The target is a bacterial 1,4-dihydroxy-2-naphthoyl-CoA hydrolase.

Target sequence: MPRLVQSATHIMRDVSVAAAARVRWGECDLQGHAYYASYIPWFDLGREKFALDVGADYRKYQIATTDLYVRYHQPAKYLDELVIRTWAAAPGTLTYYYEIYRKNGGQLLAEARTVHAFVDAERGVLTKIPDDMHHAFVEFLESYRKRKNDPAPAEGSESCSVSAEHLPAGSPRKSGETS

Starting binder: DDDFLEFFQKLRGAFLREREDDDDDNTIVLIVRLIRIDGKFYYVIILFSDDEDPDSLYTAIYPASSRS

Computed backbone of the complex, before any changes:
Amino acid sequence: MPRLVQSATHIMRDVSVAAAARVRWGECDLQGHAYYASYIPWFDLGREKFALDVGADYRKYQIATTDLYVRYHQPAKYLDELVIRTWAAAPGTLTYYYEIYRKNGGQLLAEARTVHAFVDAERGVLTKIPDDMHHAFVEFLESYRKRKNDPAPAEGSESCSVSAEHLPAGSPRKSGETS
Amino acid sequence: DDDFLEFFQKLRGAFLREREDDDDDNTIVLIVRLIRIDGKFYYVIILFSDDEDPDSLYTAIYPASSRS
């Protein structure tokens, strides 16, 4: 019987990290709107934070970005504060997914994905994620699930506090005041 | 990562496109793919609006860094 090998790729959207950035002068045109290319380093911030949180050491490998896909919804503007939400899909080809939100108002500005290949100097491009990186992703996911297994909050939707709050413009929820 | 940063610097120099219009139907798509031709690596760049004239398509090819 032939064995069909399917990528067991799982999109771990419920296990994501958040990085922050502020839109800078040099990233914008004369109208104060970020150039399309300015978003790409913001994706890098998210990917770096995910890799750090997972414990994956990119410096052990030669890695190339082979694909980038971006859908731009609304412009990021000078001095906007951004939240870059990032998650990954593995095993198989390493793919990262990104969403950039304006922190004030929670608008989705852009969404993206990047595909990465591991490069062997002798064999060229390798498409399979190394086993130790795969194991790091698995351990990260399992650790996240254990934290979610604390004595349950009310049943129903477990919102990961995705910034779904349409925060009223007036009374910000400062971290230093409530709790 | 050095490869991604180096790629961004080349991309920034190659094109600067302004984002305008707050129309929800006017979305822009960027696609970048690394390809190999005759043992050398290149980035193919495609930028288009999925609700505009197809003639608004932008395409470019740039050599990848020597690290590739």
């Amino acid at each position: 019987m032939p064995r069909l090998v399917q990528s067991a790729t799982h999109i771990m959207r419920d296990v994501s990290v958040a990085a922050a950035a502020r839109v800078r002068w040099g990233e914008c045109d004369l109208q104060g709107h970020a150039y399309y290319a300015s978003y790409i380093p913001w994706f890098d911030l998210g990917r770096e934070k995910f890799a750090l949180d997972v414990g994956a050491d990119y410096r052990k490998y030669q890695i190339a970005t082979t694909d980038l896909y971006v859908r731009y919804h609304q412009p990021a503007k000078y001095l906007d504060e951004l939240v870059i939400r990032t998650w990954a899909a593995a095993p198989g080809t390493l793919t990262y997914y990104y969403e950039i939100y304006r922190k004030n108002g929670g608008q989705l500005l852009a969404e993206a994905r990047t595909v990465h290949a591991f490069v062997d100097a002798e064999r060229g491009v390798l498409t399979k994620i190394p086993d130790d990186m795969h194991h790091a992703f698995v351990e990260f996911l399992e650790s996240y699930r254990k934290r979610k297994n604390d004595p349950a909050p009310a049943e129903g939707s477990e919102s990961c506090s995705v910034s779904a709050e349409h925060l009223p413009a007036g009374s910000p929820r400062k971290s230093g005041e409530t709790s | 990562d050095d490869d991604f940063l180096e790629f961004f610097q080349k991309l920034r120099g190659a094109f600067l496109r302004e984002r305008e219009d707050d129309d929800d139907d006017n979305t822009i798509v960027l696609i970048v793919r690394l390809i190999r031709i005759d043992g050398k690596f290149y980035y193919v760049i495609i930028l288009f609006s999925d609700d505009e004239d197809p003639d608004s398509l932008y395409t470019a090819i740039y050599p990848a860094s020597s690290r590739s």

All structures and binding effects here are predicted rather than measured, and could be mistaken.

## Round 1

Q: In the binder's first helix, F8 rests on the target's A37, S38 and P41, while R12 grazes A37. Would the F8L+R12F variant be predicted to bind more weakly than the starting design, or more strongly?

A: Much more strongly, most likely, and it becomes the best design so far. The binder shifts: F12 packs on the target's Y36 and Y72, and L8 only brushes A37 and I40. Binder L5 and Q9 gain contacts, while L11, L16 and T27 lose some. A phenyl ring plausibly suits those tyrosines better than a charged arginine, though the two edits share the credit.

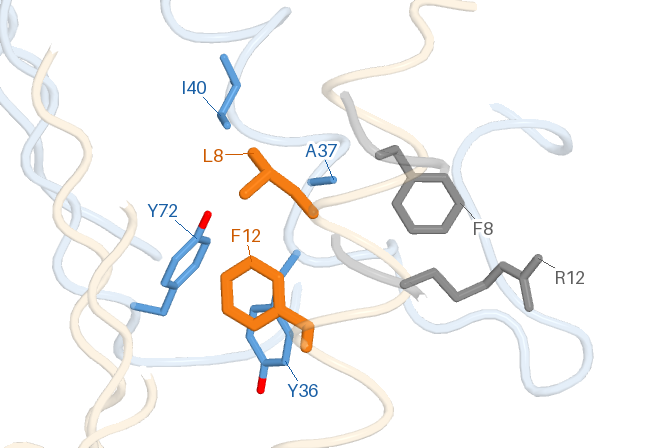
F8L+R12F near target Y36, A37, I40 and Y72, with the old binder overlaid on the new pose, old side chains gray, new ones orange and target residues blue. Only one of the repeated predictions is pictured each time, with dashes for its possible hydrogen bonds; the text follows the consensus of the predictions, so the two can differ.

## Round 2

Q: On the binder's first strand, L30 packs on the target's V70 and pairs with its backbone, I31 lies against Y69, and R33 forms a salt bridge with D67. How is predicted binding affected by L30N+I31Y+R33Q?

A: Very negatively, and no reliable pose emerges. Losing a nonpolar side chain and a charge pair while adding a bulky ring may be too much for this strand.

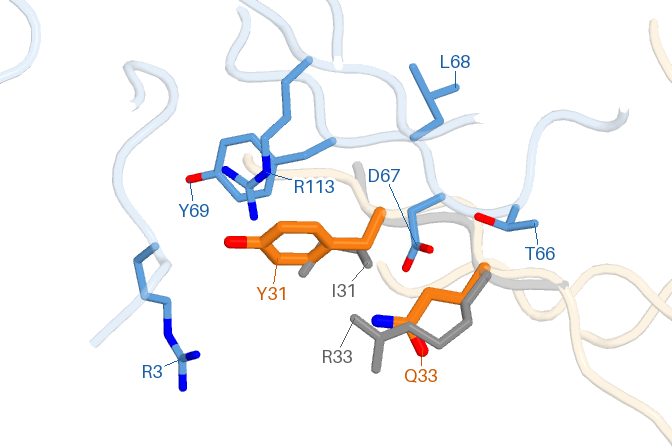
I31Y+R33Q overlaid on the earlier pose, near target D67 and Y69.

## Round 3

Q: Binder F12 touches the target's Y36 and Y72, and V29, on the first strand, touches Y69 and R71. Could you say whether F12W+V29I is expected to favor binding?

A: No, it is strongly unfavorable. Both new residues keep the same partners, so the contacts do not explain the drop. The larger side chains may simply fit less well.

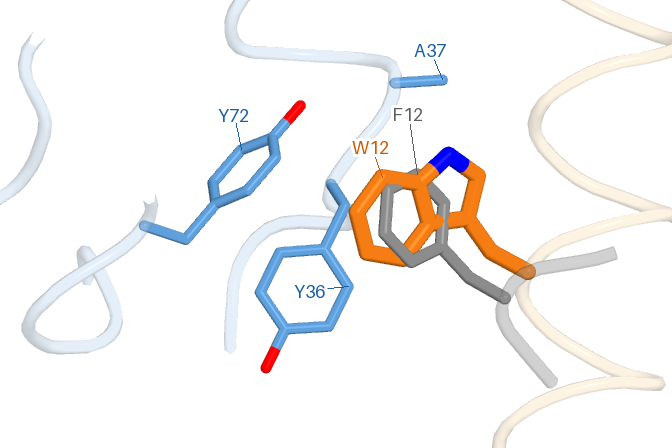
F12W beside target Y36, A37 and Y72.

## Round 4

Q: Binder Q9 in the helix leans on the target's Y35, while L30 and I31 meet V70 and Y69. Up, down or flat: predicted binding after Q9E+L30Y+I31L?

A: Far down, with no dependable placement of the binder. Tyrosine may crowd the space beside the target's V70, but the new charge or the loss of strand-friendly isoleucine could also matter.

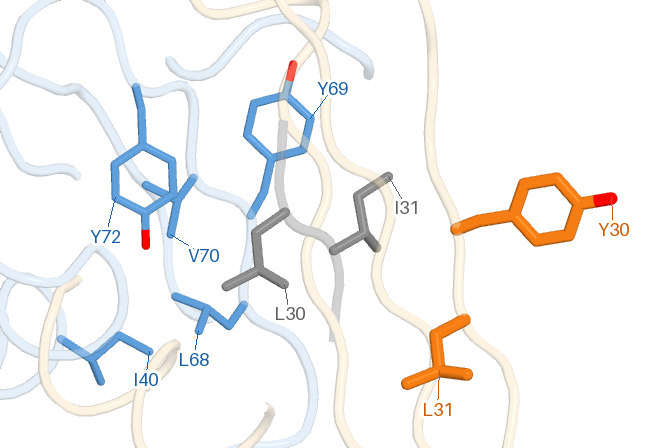
L30Y+I31L overlaid on the earlier pose, near target Y69, V70 and Y72.

## Round 5

Q: Binder Q9 touches the target's Y35, R33 pairs with D67, and L34 holds T66 through packing and backbone hydrogen bonding. Would Q9V+R33Q+L34Y be expected to weaken binding or strengthen it?

A: Weaken it greatly, most likely, and the pose becomes uncertain. R33Q again removes the charge facing the target's D67, a plausible cost, although it never appears alone.

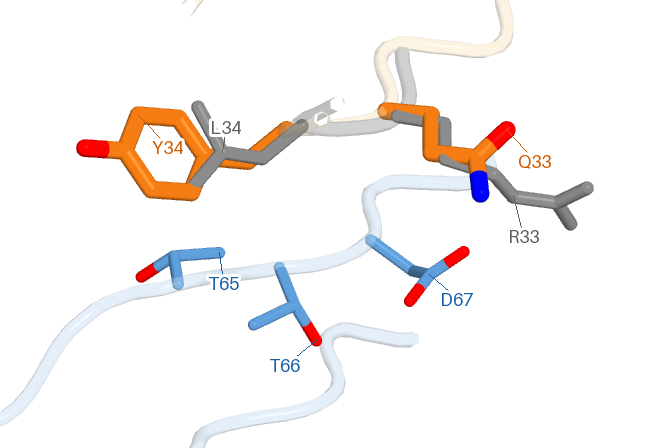
R33Q+L34Y overlaid on the earlier pose, near target T65, T66 and D67.

## Round 6

Q: Along the binder's helix, Q9 meets the target's Y35, and F12 meets Y36 and Y72. What does Q9Y+F12M do to modelled binding?

A: It lowers it sharply. Yet Y9 adds packing on the target's A37 and a hydrogen bond to S38, and M12 keeps both tyrosines and reaches A37. Binder L5 does lose the target's P41. Flexible methionine may replace a flat ring poorly, and extra contacts need not mean a better fit.

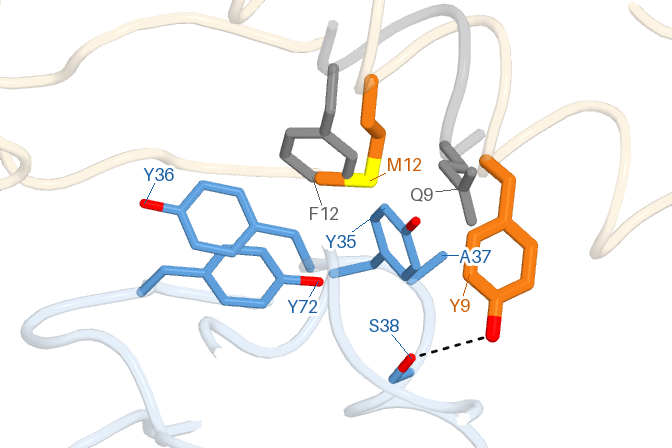
Q9Y+F12M among target Y35, Y36, A37, S38 and Y72.

## Round 7

Q: Binder L8 skims the target's A37 and I40, and L30 sits against V70. Is L8H+L30A a favorable change for predicted binding?

A: No, a very unfavorable one, leaving no trustworthy pose. Alanine may leave a gap beside the target's V70, and histidine may sit awkwardly against A37 and I40.

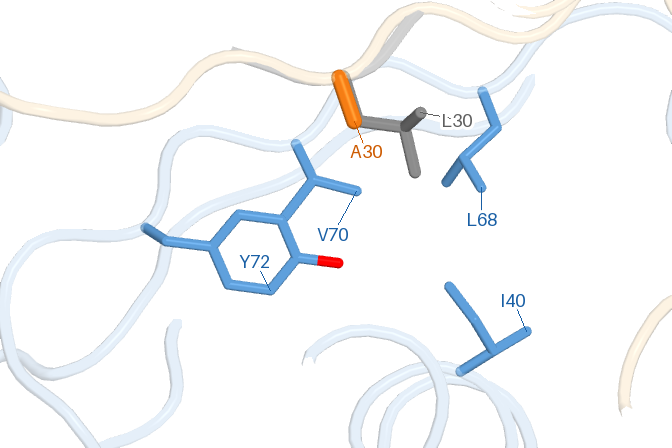
L30A near target I40, L68, V70 and Y72.

## Round 8

Q: I46, on the binder's second strand, has no lasting target contact, and loop residue D50 forms a salt bridge with the target's R71. Does computed binding go up, go down or stay flat after I46A+D50E?

A: Up, and this becomes the best design so far. E50 keeps the salt bridge, and A46 stays clear of the target. Binder Q9 gains the target's A37 and T27 gains H73, while V29 loses R71. The longer glutamate may reach the arginine more comfortably, though I46A could help indirectly.

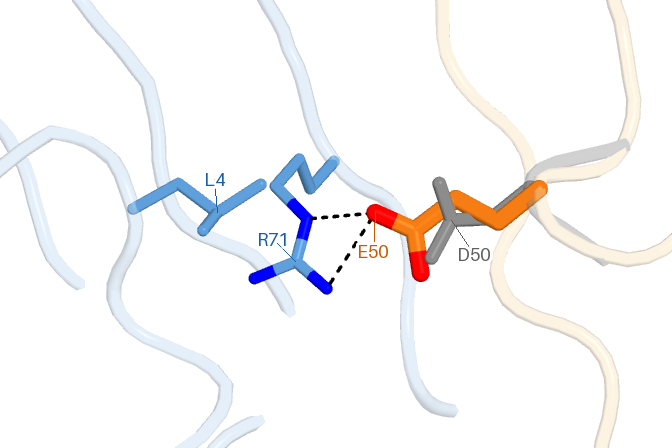
D50E near target L4 and R71.

## Round 9

Q: Binder Q9 now lies against the target's Y35 and A37, with F12 still on Y36 and Y72. Should the Q9W+F12I variant bind more weakly in the prediction, or more strongly?

A: Far more weakly, most likely. W9 keeps only the target's A37, and I12 only Y36. Binder L5 and T27 lose the target's P41 and H73, respectively. Isoleucine seems too short to span both tyrosines, and tryptophan may be too bulky at 9.

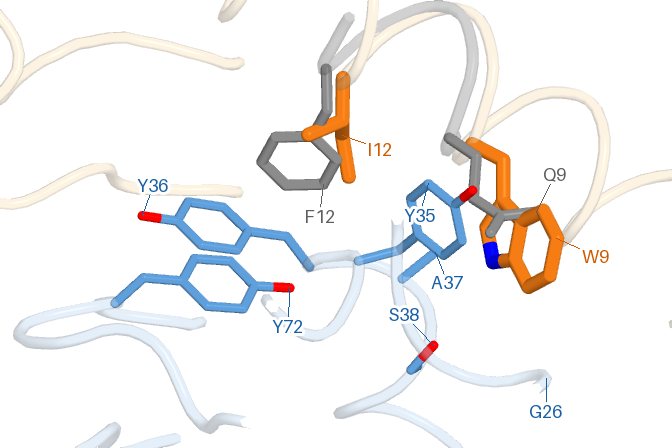
Q9W+F12I near target Y35, Y36, A37 and Y72.

## Round 10

Q: In the binder's loops, N26 hardly reaches the target's Y72 and H73, and S56 has no regular partner there. How does N26D+S56D affect expected binding?

A: It doesn't, really, and the edits are not kept. Both aspartates remain peripheral, which probably explains it. Binder Q9 and I28 each lose some packing, and binder D1 nears the target's like-charged D44, without evident cost.

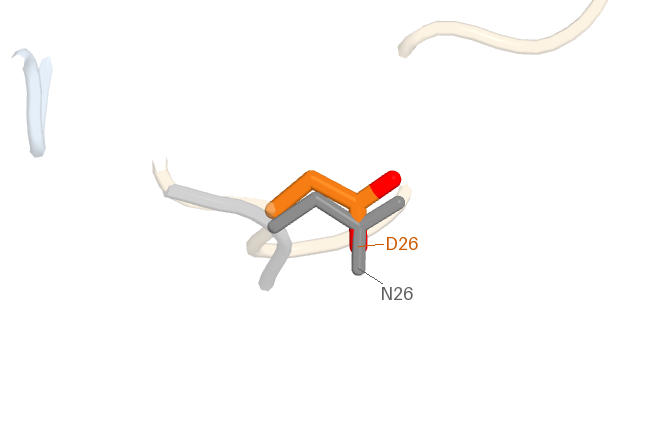
N26D, with no target residue close enough to draw.

## Round 11

Q: Neither binder E20, in a loop, nor S68, at the chain's end, touches the target consistently. Would you expect E20P+S68Q to be favorable for binding?

A: It is predicted to be neutral, and is set aside. Neither new residue engages the target, so these sites probably have little influence on the interface.

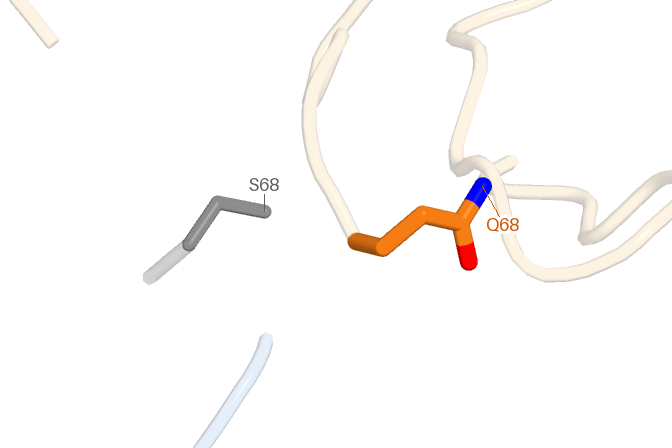
S68Q, with the old binder overlaid on the new pose and no target residue near enough to draw.

## Round 12

Q: Binder K10 in the helix, and V44 and F48 on the second strand, all lack steady target contacts. Up, down or flat: modelled binding after K10R+V44R+F48R?

A: Up, making this the best design so far. Of the new arginines, only R48 even brushes the target, at Y69. Binder L8 settles onto the target's A37, L30 gains Y72, and Q9 trades its packing on A37 for hydrogen bonding to the Y36 backbone. The benefit looks indirect, perhaps from positive charges steadying an acidic binder.

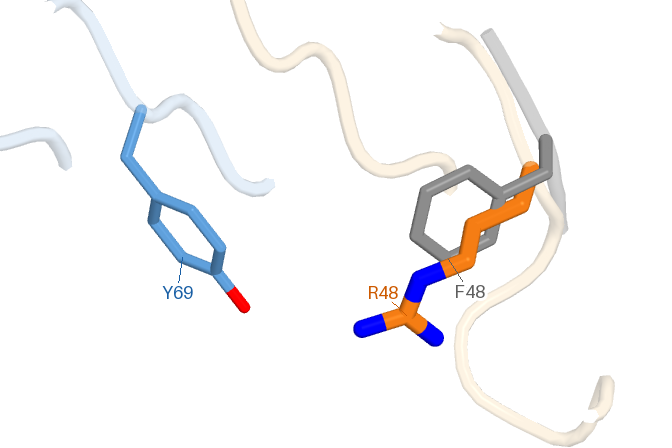
F48R beside target Y69.

## Round 13

Q: Binder L5 in the helix covers the target's A37, I40 and P41, F12 meets Y36 and Y72, and L30 meets V70 and Y72. Is L5F+F12Y+L30R predicted to bind more weakly than the best design so far, or more strongly?

A: Much more weakly, most likely, with no convincing pose. Arginine puts a long, charged side chain into largely nonpolar surroundings, though the added bulk at 5 and hydroxyl at 12 may contribute.

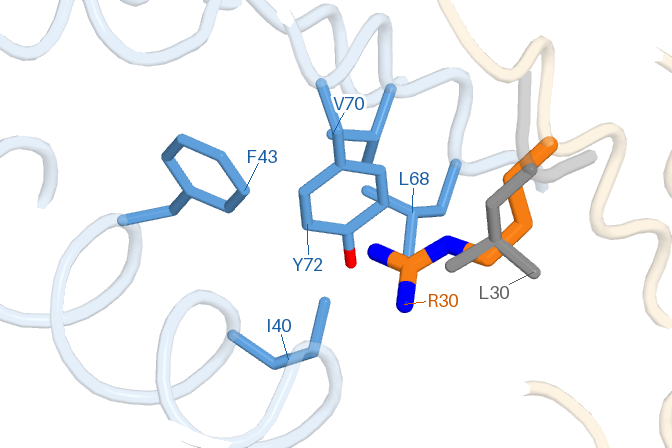
L30R overlaid on the earlier pose, near target I40, F43, L68, V70 and Y72.

## Round 14

Q: Binder L8 rests on the target's A37, and Y43, on the binder's second strand, just reaches T65. How does predicted binding respond to L8E+Y43S?

A: Very badly, and the binder finds no settled position. A charge against the target's nonpolar A37 is probably costly, and shrinking the tyrosine might loosen the binder's own fold.

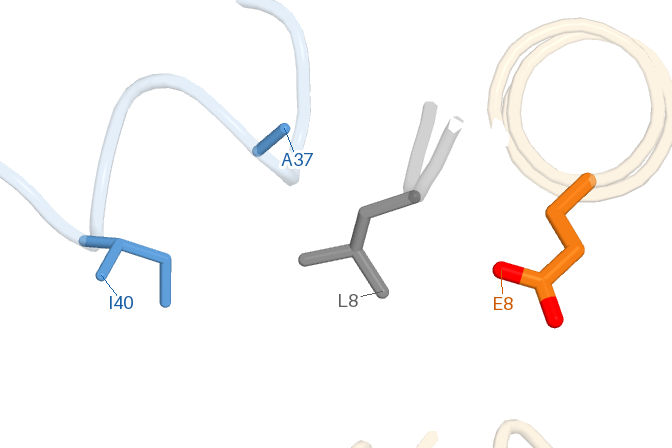
L8E overlaid on the earlier pose, near target A37 and I40.

## Round 15

Q: Binder L8 contacts the target's A37, while L30 packs on V70 and Y72. Could you say whether L8Q+L30Q helps computed binding?

A: It neither helps nor harms, so the leucines stay. The pose shifts, and Q8 lightly touches the target's A37 and I40. Q30 gives up packing on V70 but keeps the backbone pairing, and both packs on and hydrogen bonds to Y72. Uncharged and close to leucine in size, glutamine apparently fits both sites, with that new bond perhaps repaying the lost packing.

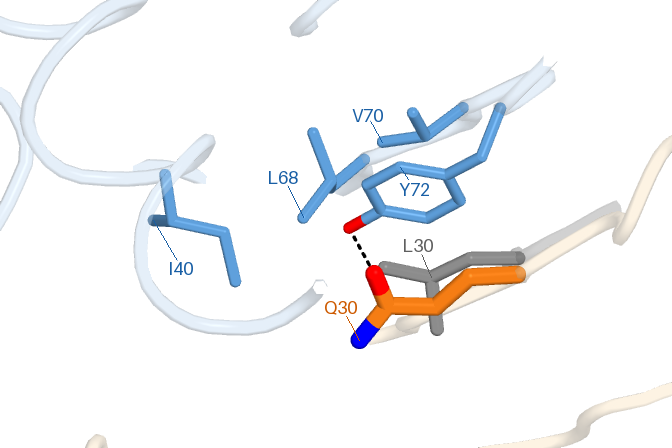
L30Q near target I40, L68, V70 and Y72.

## Round 16

Q: Binder Q9 touches the target's Y35 and hydrogen bonds to the backbone of Y36 and A37. I28, on the binder's first strand, packs on and pairs with Y72. Is expected binding up, down or flat after Q9F+I28F?

A: Far down. F9 lies on the target's A37 and S38, but its ring cannot make glutamine's hydrogen bonds, a likely cost. F28 keeps the backbone pairing and moves its packing to Y36. Binder F12 and V29 gain contacts, while L8 and T27 lose some.

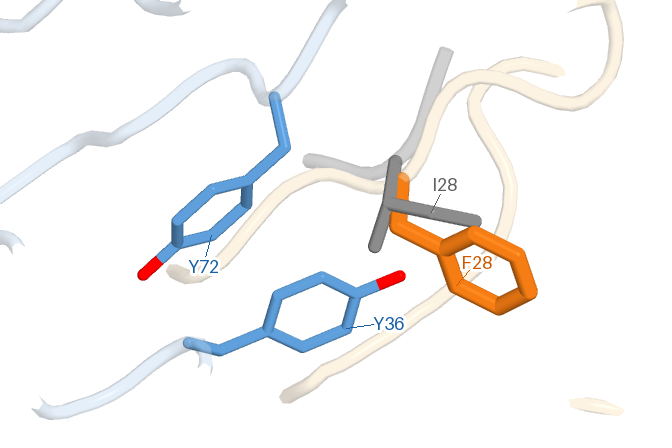
I28F beside target Y36 and Y72.

## Round 17

Q: Binder L30 sits against the target's V70 and Y72, and I31 against Y69. Would L30W+I31V be predicted to bind more weakly, or more strongly?

A: Far more weakly, most likely, and no credible pose remains. Tryptophan is probably too large for a site where leucine and glutamine fit, although valine may also cover the target's Y69 less well.

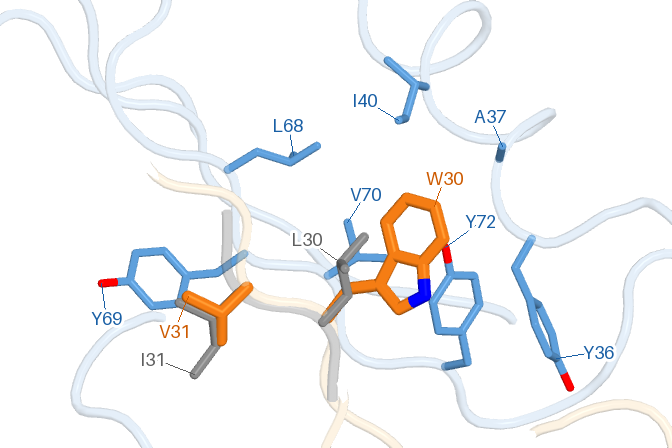
L30W+I31V overlaid on the earlier pose, near target Y36, Y69, V70 and Y72.

## What the target wants

The best design overall comes from round 12 and carries F8L+K10R+R12F+V44R+I46A+F48R+D50E. It is predicted to bind far better than the start, with a confidently modelled interface.

Final binder: DDDFLEFLQRLFGAFLREREDDDDDNTIVLIVRLIRIDGKFYYRIALRSEDEDPDSLYTAIYPASSRS

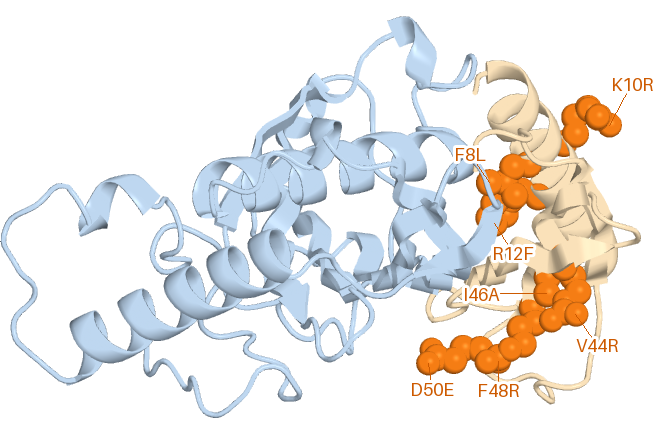
The final complex, with the target pale blue, the binder pale orange and side chains that differ from the start as orange spheres.

The predictions favor a binder strand whose residues 28, 30, 32 and 34 pair with the backbone of the target's Y72, V70, L68 and T66. These positions carry medium-sized nonpolar side chains, as do binder 29 and 31 against the target's Y69. Complementary charges flank the strand, with binder R33 facing the target's D67 and binder E50 facing R71.

On the binder's helix, the predictions favor leucines at 5 and 8 over the target's A37, I40 and P41 patch, glutamine at 9 for the backbone of Y36 and A37, and phenylalanine at 12 across Y36 and Y72. Glutamines at 8 and 30 are tolerated together, and arginines outside the main contact surface may help indirectly.

The predictions argue against replacing binder Q9 or F12, removing the charge at 33, placing glutamate or histidine at 8, or putting short, aromatic or charged residues at 30. Because the edits come in combinations, each of these preferences remains an inference.